# Fitting a minibinder to the helix and strand edge of RuvC

How do you cover a greasy patch that is ringed by charges and lies beside a strand edge with backbone groups to satisfy? That was the problem posed by this site on RuvC from Actinomycetota, the endonuclease that resolves Holliday junctions.

Target sequence: MRVLGVDPGLTRCGLAIVDEAPGRKVTLKTVMVFRTPATDALADRLLQLDTALSKIIKEYKPDVVAVEQVFSQHNLKSVMGTAQAAGLAMVNAAKQGCQVFTYTPTQVKASVTGSGKADKRQIGRMIAKICGLSSPPEPADASDAVALAICHLWRGGADEKIRKRAVS

Starting minibinder, 65 residues: MSKKEENRKYVEKMIKEAIEFLEKHKDEPGASAVIEADKKGNLYADRTNEKGEIVSKYFIAKLKQ

The predicted pose of the binder on its target:
């Protein structure tokens, strides 16, 4: 199974491609943070991110796109851009036949570290261990995208099996 | 070619070049980067420290003539 993890944001969007590997390990294929110029008009920034998401999905052909669920938080200025980026990720996934799942920050932290209250250092250390890296991906947006993809591999697979059994 | 198609191809080239660079450098510390293009079409991979400060800026490709 291959998962695209999306840490949504208009200014900075974390993108990670992760393959499932034996022993609760994963293979990190690529990870980046995509930026749009703050001086560009909003519609042009959205179109740039839309195009980037489309290209990444075409290149890697993930089975699943896992997106962080948007909450109203302390920084209300970024919430709108986060929601817009999340919507673009979901639309691009749907257009290319990927399944879409959303996870809360607490779900991601719990899946990766065993604690929904884990801090950035704890998450980074676990990602490095799980992916076989010498150090965590940076910036933090990159590590967040990887953590989201791992969360799906460990949580979403179980949910999908349960749903399939209920139908059959 | 329309402006819409030119802009689409510009971003697609940006992503293609970024993917090739990042996969080639995958095993280096900070195996990811912030992907950024300037107004002249120079594409960079910005590597950051734990504080989020840019510590290295690597030229990837020229996207515009």
């Amino acid at each position: 199974m291959r998962v695209l993890g999306v840490d949504p944001g208009l200014t900075r969007c974390g993108l990670a491609i992760v393959d499932e590997a034996p022993g609760r390990k994963v293979t990190l294929k690529t990870v980046m943070v995509f930026r749009t110029p703050a001086t560009d008009a909003l519609a042009d920034r959205l179109l740039q991110l839309d195009t980037a998401l489309s290209k990444i999905i075409k290149e890697y052909k993930p089975d699943v796109v896992a997106v962080e669920q948007v909450f109203s938080q302390h920084n209300l200025k970024s919430v709108m851009g986060t929601a817009q980026a999340a919507g673009l990720a979901m639309v691009n996934a749907a257009k290319q036949g990927c399944q879409v799942f959303t996870y809360t920050p607490t779900q991601v932290k719990a899946s990766v570290t065993g604690s929904g209250k884990a801090d950035k250092r704890q998450i980074g250390r676990m990602i490095a261990k799980i992916c076989g890296l010498s150090s965590p991906p940076e910036p933090a947006d990159a590590s967040d995208a990887v953590a989201l993809a791992i969360c799906h591999l460990w949580r979403g697979g179980a949910d999908e099996k349960i749903r399939k059994r209920a139908v059959s | 070619m329309s402006k819409k198609e030119e802009n689409r191809k510009y971003v697609e080239k940006m992503i293609k070049e970024a993917i090739e660079f990042l996969e080639k450098h995958k095993d280096e510390p900070g195996a990811s980067a912030v992907i950024e293009a300037d107004k002249k079409g120079n594409l960079y991979a910005d590597r950051t420290n734990e504080k989020g400060e840019i510590v290295s800026k690597y030229f990837i490709a020229k996207l515009k003539q």

Every structure and outcome here came from computational prediction and an assessment of the modelled interface, not from measurement.

In the starting model, the binder's first helix laid Val11, Ile15 and Ile19 along a target helix, while its Met14 and Leu22 covered target Phe34 and Met32. Binder Ala33 and Ile35 formed backbone hydrogen bonds with target Val33. Each mutant was made from, and compared with, the best design so far, which I call the working design.

## The helix face and the strand edge

Y10E+V11A+E36F ranked far lower than the start. Binder Val11 had rested against target Gln48, Thr51 and Ala52, binder Glu36 had formed a salt bridge with target Arg35, and binder Tyr10 had no consistent partner. The mutant could not be placed reliably on the target. Lost packing or lost charge pairing could have been responsible, but the swaps were not separated.

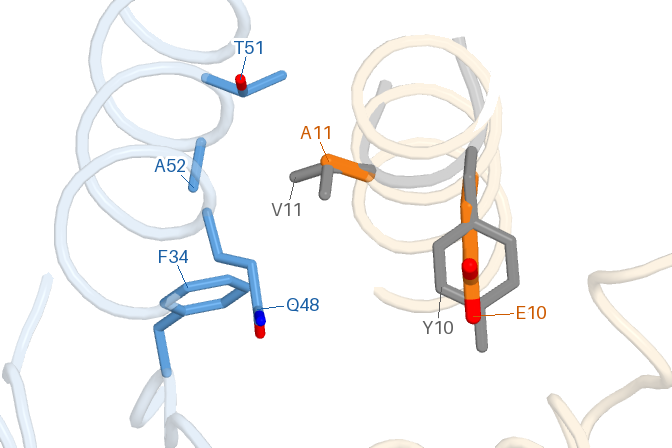
Binder swaps V11A and Y10E near target Phe34, Gln48, Thr51 and Ala52, with old side chains in gray, new ones in orange and target residues in blue. Dashes in these pictures mark polar contacts in a single prediction; a bond that most other predictions lack is treated as absent in the text.

A31R+I35L was predicted to bind better and became the working design. Binder Ala31 had only grazed target Val31, whereas arginine lay against target Leu28 and hydrogen-bonded to the backbone of Leu28 and Lys29. Binder Leu35 kept isoleucine's contacts with target Met32 and Val33, and an unfavorable approach between binder Glu50 and target Glu138 disappeared. Arginine's long reach to backbone carbonyls looked the likelier source of the gain, though this pair could not establish that.

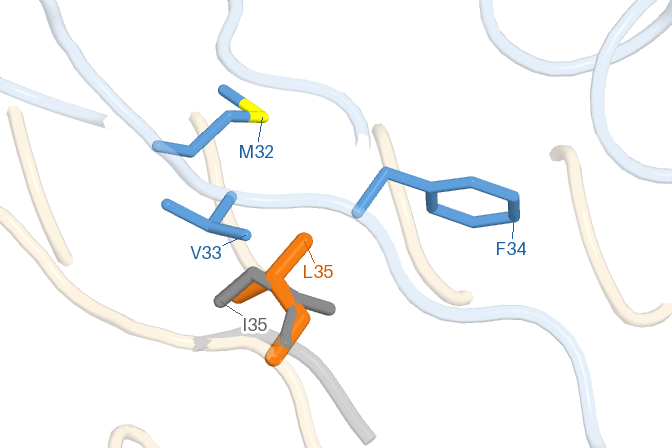
Binder swap I35L beside target Met32, Val33 and Phe34.

K4Y ranked higher and was carried forward. Both side chains, near the start of the binder's first helix, touched target Leu47. An aromatic ring probably offered that leucine a broader nonpolar surface than a flexible lysine did.

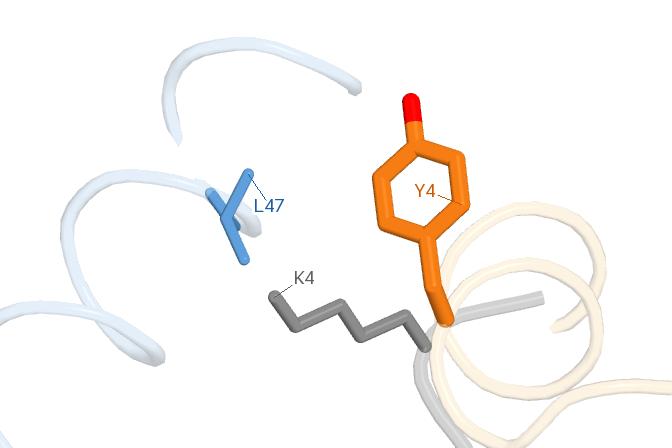
Binder swap K4Y beside target Leu47.

I19D+E50N was predicted to bind worse. Binder Ile19 had leaned on target Glu59 and Tyr60, while aspartate kept only Tyr60, adding a hydrogen bond to it. Binder Glu50, by then paired with target Arg121, lost that salt bridge as asparagine. Either the broken pair or a carboxylate placed near target Glu59 may have outweighed the new bonds, which included one between the backbones of binder Gly30 and target Glu138.

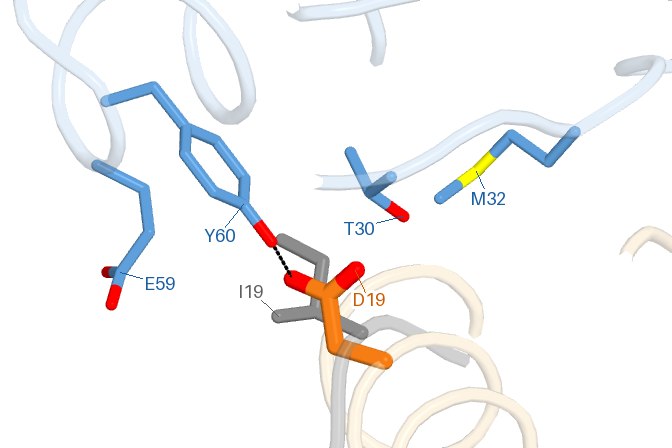
Binder swap I19D among target Thr30, Met32, Glu59 and Tyr60.

## The binder's strands and the loop leading into them

With A33L, predicted affinity was far lower. The binder's loop kept its backbone bond to target Val33, and the leucine reached target Val31, but binder Arg31 stopped resting on target Leu28. My reading is that the larger side chain crowded the loop where it met the target strand.

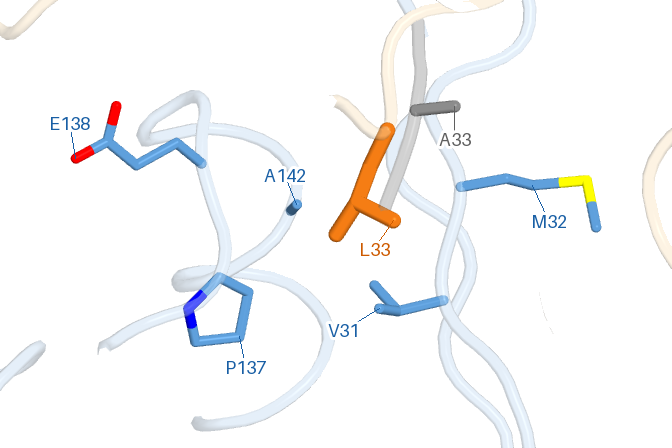
Binder swap A33L among target Val31, Met32, Pro137, Glu138 and Ala142.

D46M ranked lower. On the binder's second strand, aspartate and methionine alike only brushed target Arg35, and binder Arg31 again lost its packing against target Leu28. Removing a negative charge near an arginine may have cost something, but the contacts gave no clear explanation.

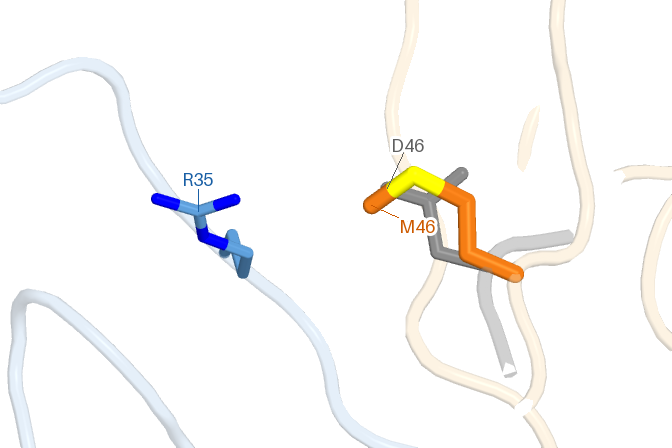
Binder swap D46M near target Arg35.

G30V+L35I+E36Y was predicted to be helpful, and all three swaps entered the working design. Binder Leu35 had by then retained only its backbone bond to target Val33. The restored isoleucine also covered target Met32 and added a backbone bond to target Arg35, consistent with the preference of β-branched residues for strands. Binder Tyr36 lay against that arginine, which Glu36 had been scarcely reaching, while binder Val30 found no lasting partner. No single swap could be given the credit.

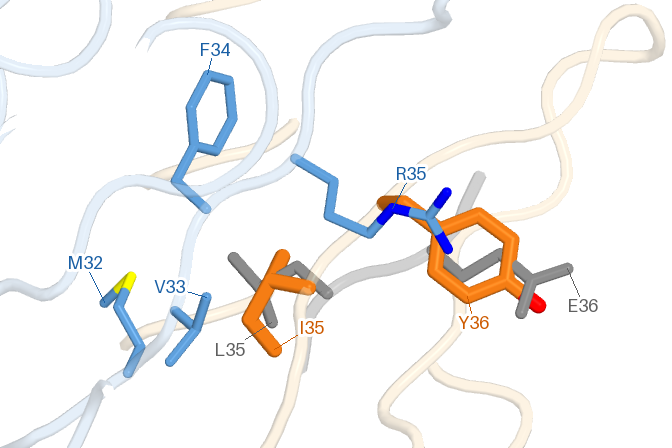
Binder swaps L35I and E36Y along target Met32, Val33, Phe34 and Arg35.

A45V was predicted to bind far worse. Neither residue at this position on the binder's second strand made regular contact with the target. Elsewhere, binder Glu23 lost its hydrogen bond to target Tyr60, while binder Val11 and Ser32 picked up target Phe34 and Val31. The effect seemed indirect, perhaps from extra bulk changing how the binder's helix sat on its own sheet.

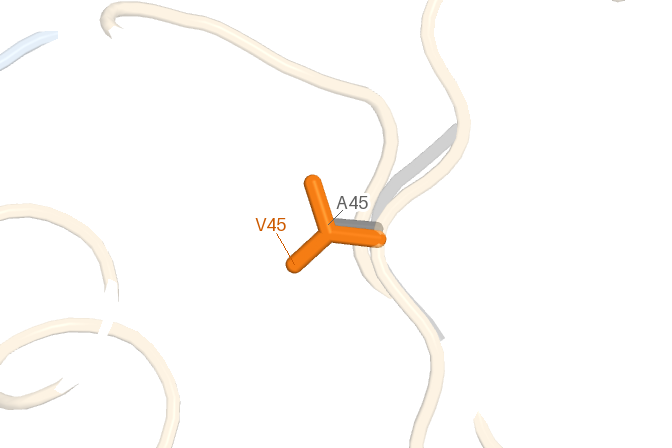
Binder swap A45V, with no target residue close enough to be drawn.

## Along the first helix and into the loop

Y4H+R8F+E12S ranked lower than the working design. The three binder positions kept their respective target partners, Leu47, Thr51 and Lys55, so the contacts said little. Histidine's smaller, more polar ring or the loss of an acid beside the lysine might have mattered.

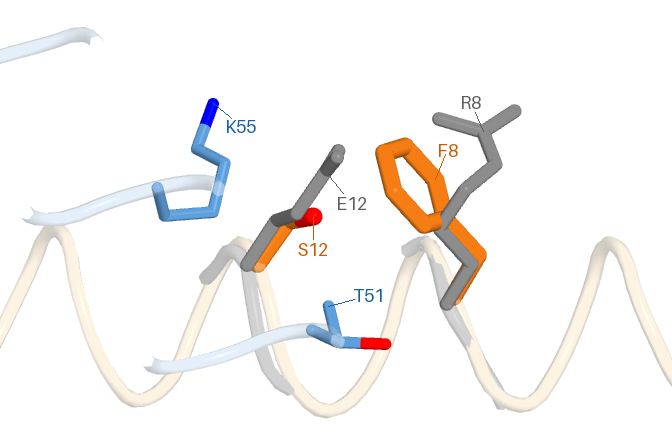
Binder swaps E12S and R8F facing target Thr51 and Lys55.

A33P was predicted to be very harmful. Binder Ala33 had hydrogen-bonded to the backbone of target Val33, whereas proline only skimmed target Met32 and Val33. Proline has no amide hydrogen to donate and restricts the backbone, which probably broke the pairing. Leucine had kept the bond and still ranked far lower, so this position seemed to need small size as well.

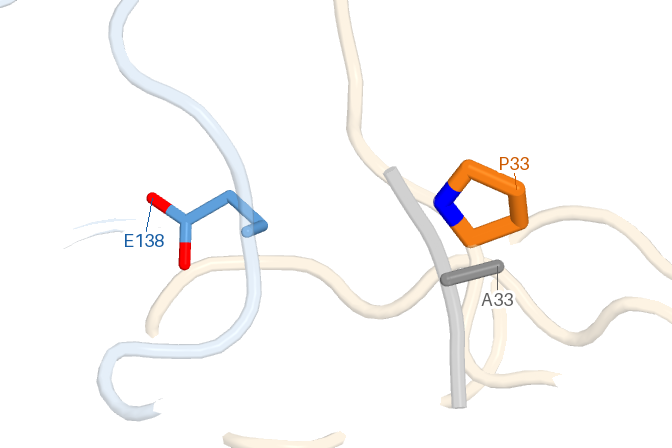
Binder swap A33P near target Glu138.

E12D+E23V+K39R ranked far lower. Binder Glu12 had lain against target Lys55, binder Glu23 had hydrogen-bonded to target Tyr60, and binder Lys39 had hardly reached target Thr39. No trustworthy bound arrangement emerged for the mutant. Valine's side chain cannot make that hydrogen bond and aspartate has less reach than glutamate, but the cause remained unresolved.

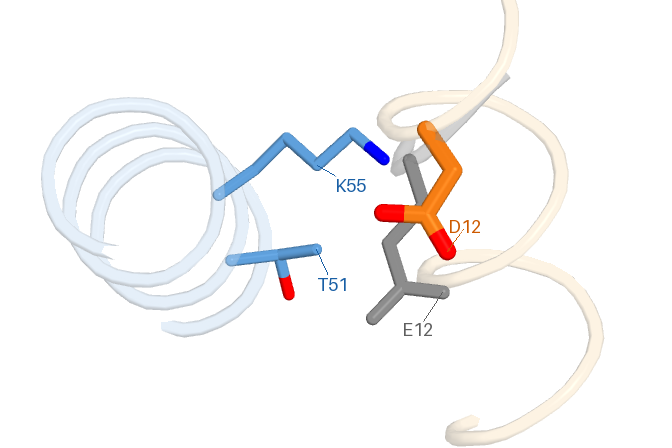
Binder swap E12D facing target Thr51 and Lys55.

For R8T+M14W, predicted affinity was much lower. Binder Trp14 touched target Met32 as well as methionine's old partner, Phe34, while binder Thr8 largely let go of target Thr51. The binder shifted, separating its Ile15, Leu22 and Glu23 from their interactions with target Phe34, Met32 and Tyr60, respectively. The indole plausibly acted as a wedge in an already filled patch, although it was not tested alone.

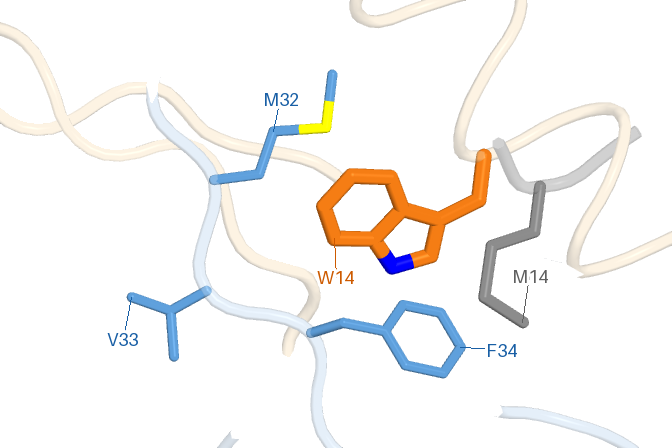
Binder swap M14W beside target Met32, Val33 and Phe34.

R31I was predicted to bind worse. In the binder's loop, isoleucine preserved the contact with target Leu133 but gave up both the packing against target Leu28 and the hydrogen bond to its backbone. This single swap suggested that arginine's length and polar tip supplied something a short hydrophobe could not.

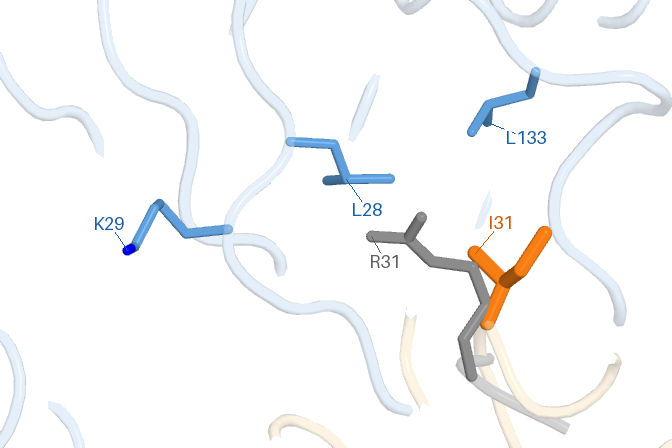
Binder swap R31I near target Leu28, Lys29 and Leu133.

E12K+I15M+E23F ranked much lower. Binder Ile15 had nestled among target Phe34, Ala52, Lys55 and Ile56, bridging strand and helix. The mutant's placement was too uncertain to read new contacts. Possible causes included flexible methionine in that pocket, repulsion between binder Lys12 and target Lys55, and removal of the binder carboxylate that had bonded to target Tyr60.

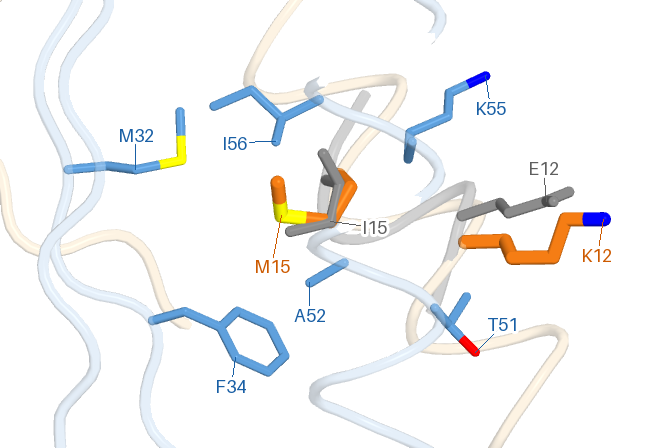
Binder swaps I15M and E12K among target Met32, Phe34, Thr51, Ala52, Lys55 and Ile56.

## The polar rim of the site

S32R was predicted to bind far worse. Binder Ser32 had sat against target Pro137 and hydrogen-bonded to the backbone of target Glu138. Arginine instead reached target Leu133 and Ser135, bonding to the latter. A flexible, distant contact was apparently a poor exchange for serine's close fit against the target loop.

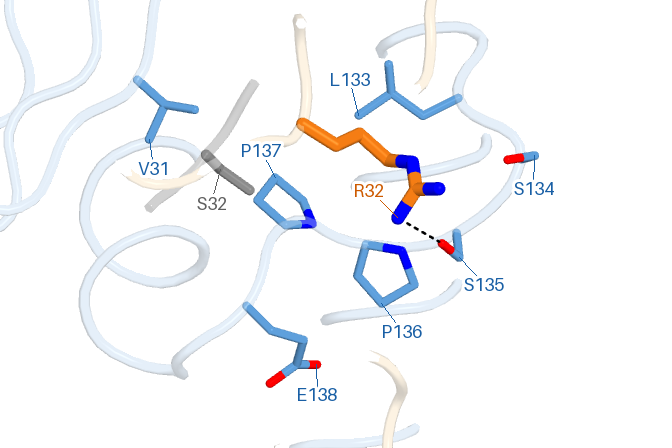
Binder swap S32R beside target Val31 and the target stretch from Leu133 to Glu138.

V34E ranked higher and was kept. Binder Val34 had touched target Val33, Arg35 and Pro139. Glutamate retained all of these, reached target Arg12, and formed salt bridges with both arginines. Its methylenes probably stood in for valine's packing while its carboxylate complemented the positive patch.

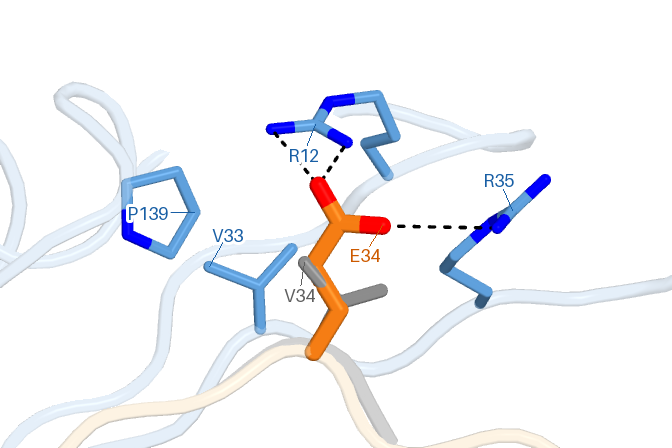
Binder swap V34E among target Arg12, Val33, Arg35 and Pro139.

R8K was predicted to be harmless, ranking about the same, and the working design kept Arg8. Both binder side chains made only glancing contact with target Thr51, so exchanging one long cation for another presumably altered little.

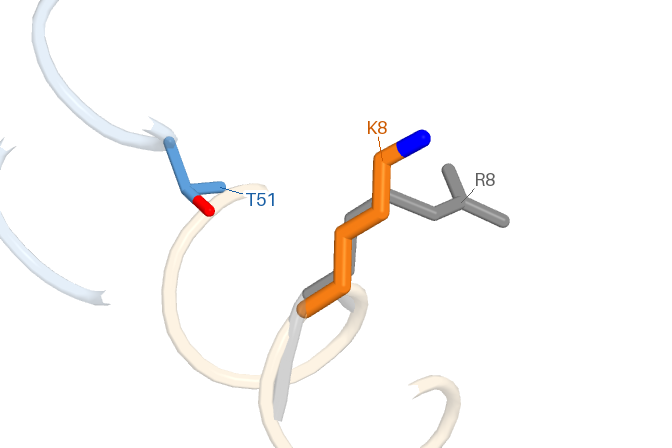
Binder swap R8K near target Thr51.

## The interface as a whole

The best design carried K4Y+G30V+A31R+V34E+E36Y, with binder position 35 back at isoleucine. It ranked far higher than the start, and its interface was predicted with confidence.

Final sequence: MSKYEENRKYVEKMIKEAIEFLEKHKDEPVRSAEIYADKKGNLYADRTNEKGEIVSKYFIAKLKQ

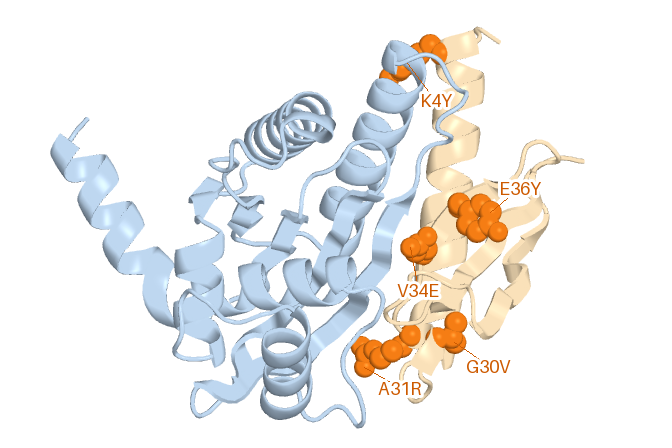
The final complex, with the target in pale blue, the binder in pale orange and side chains that differ from the start as orange spheres.

On the binder's helix, the predictions favored an aromatic at position 4 against target Leu47, followed by the moderately sized hydrophobes Val11, Met14, Ile15, Ile19 and Leu22 over the target helix and target Met32 and Phe34. Binder Glu12 and Glu23 flanked that stripe, meeting target Lys55 and Tyr60. Apart from position 4, the support for these came from modelled contacts and combined swaps.

Along the binder's loop and strand, they favored Arg31 to reach the backbone of target Leu28, a small Ser32 against the target loop, and Ala33 and Ile35 to pair with the target strand. An acid at binder position 34 suited target Arg12 and Arg35. Binder Tyr36 also rested on the latter, and binder Arg47 formed a salt bridge with target Glu138.

The predictions argued against extra bulk at binder positions 32, 33 and 45, and probably 14, and against proline in the backbone pairing. They also disfavored trading binder Arg31 or Asp46 for a hydrophobe. New contacts tended to help when the close backbone fit and the existing hydrophobic packing survived alongside them.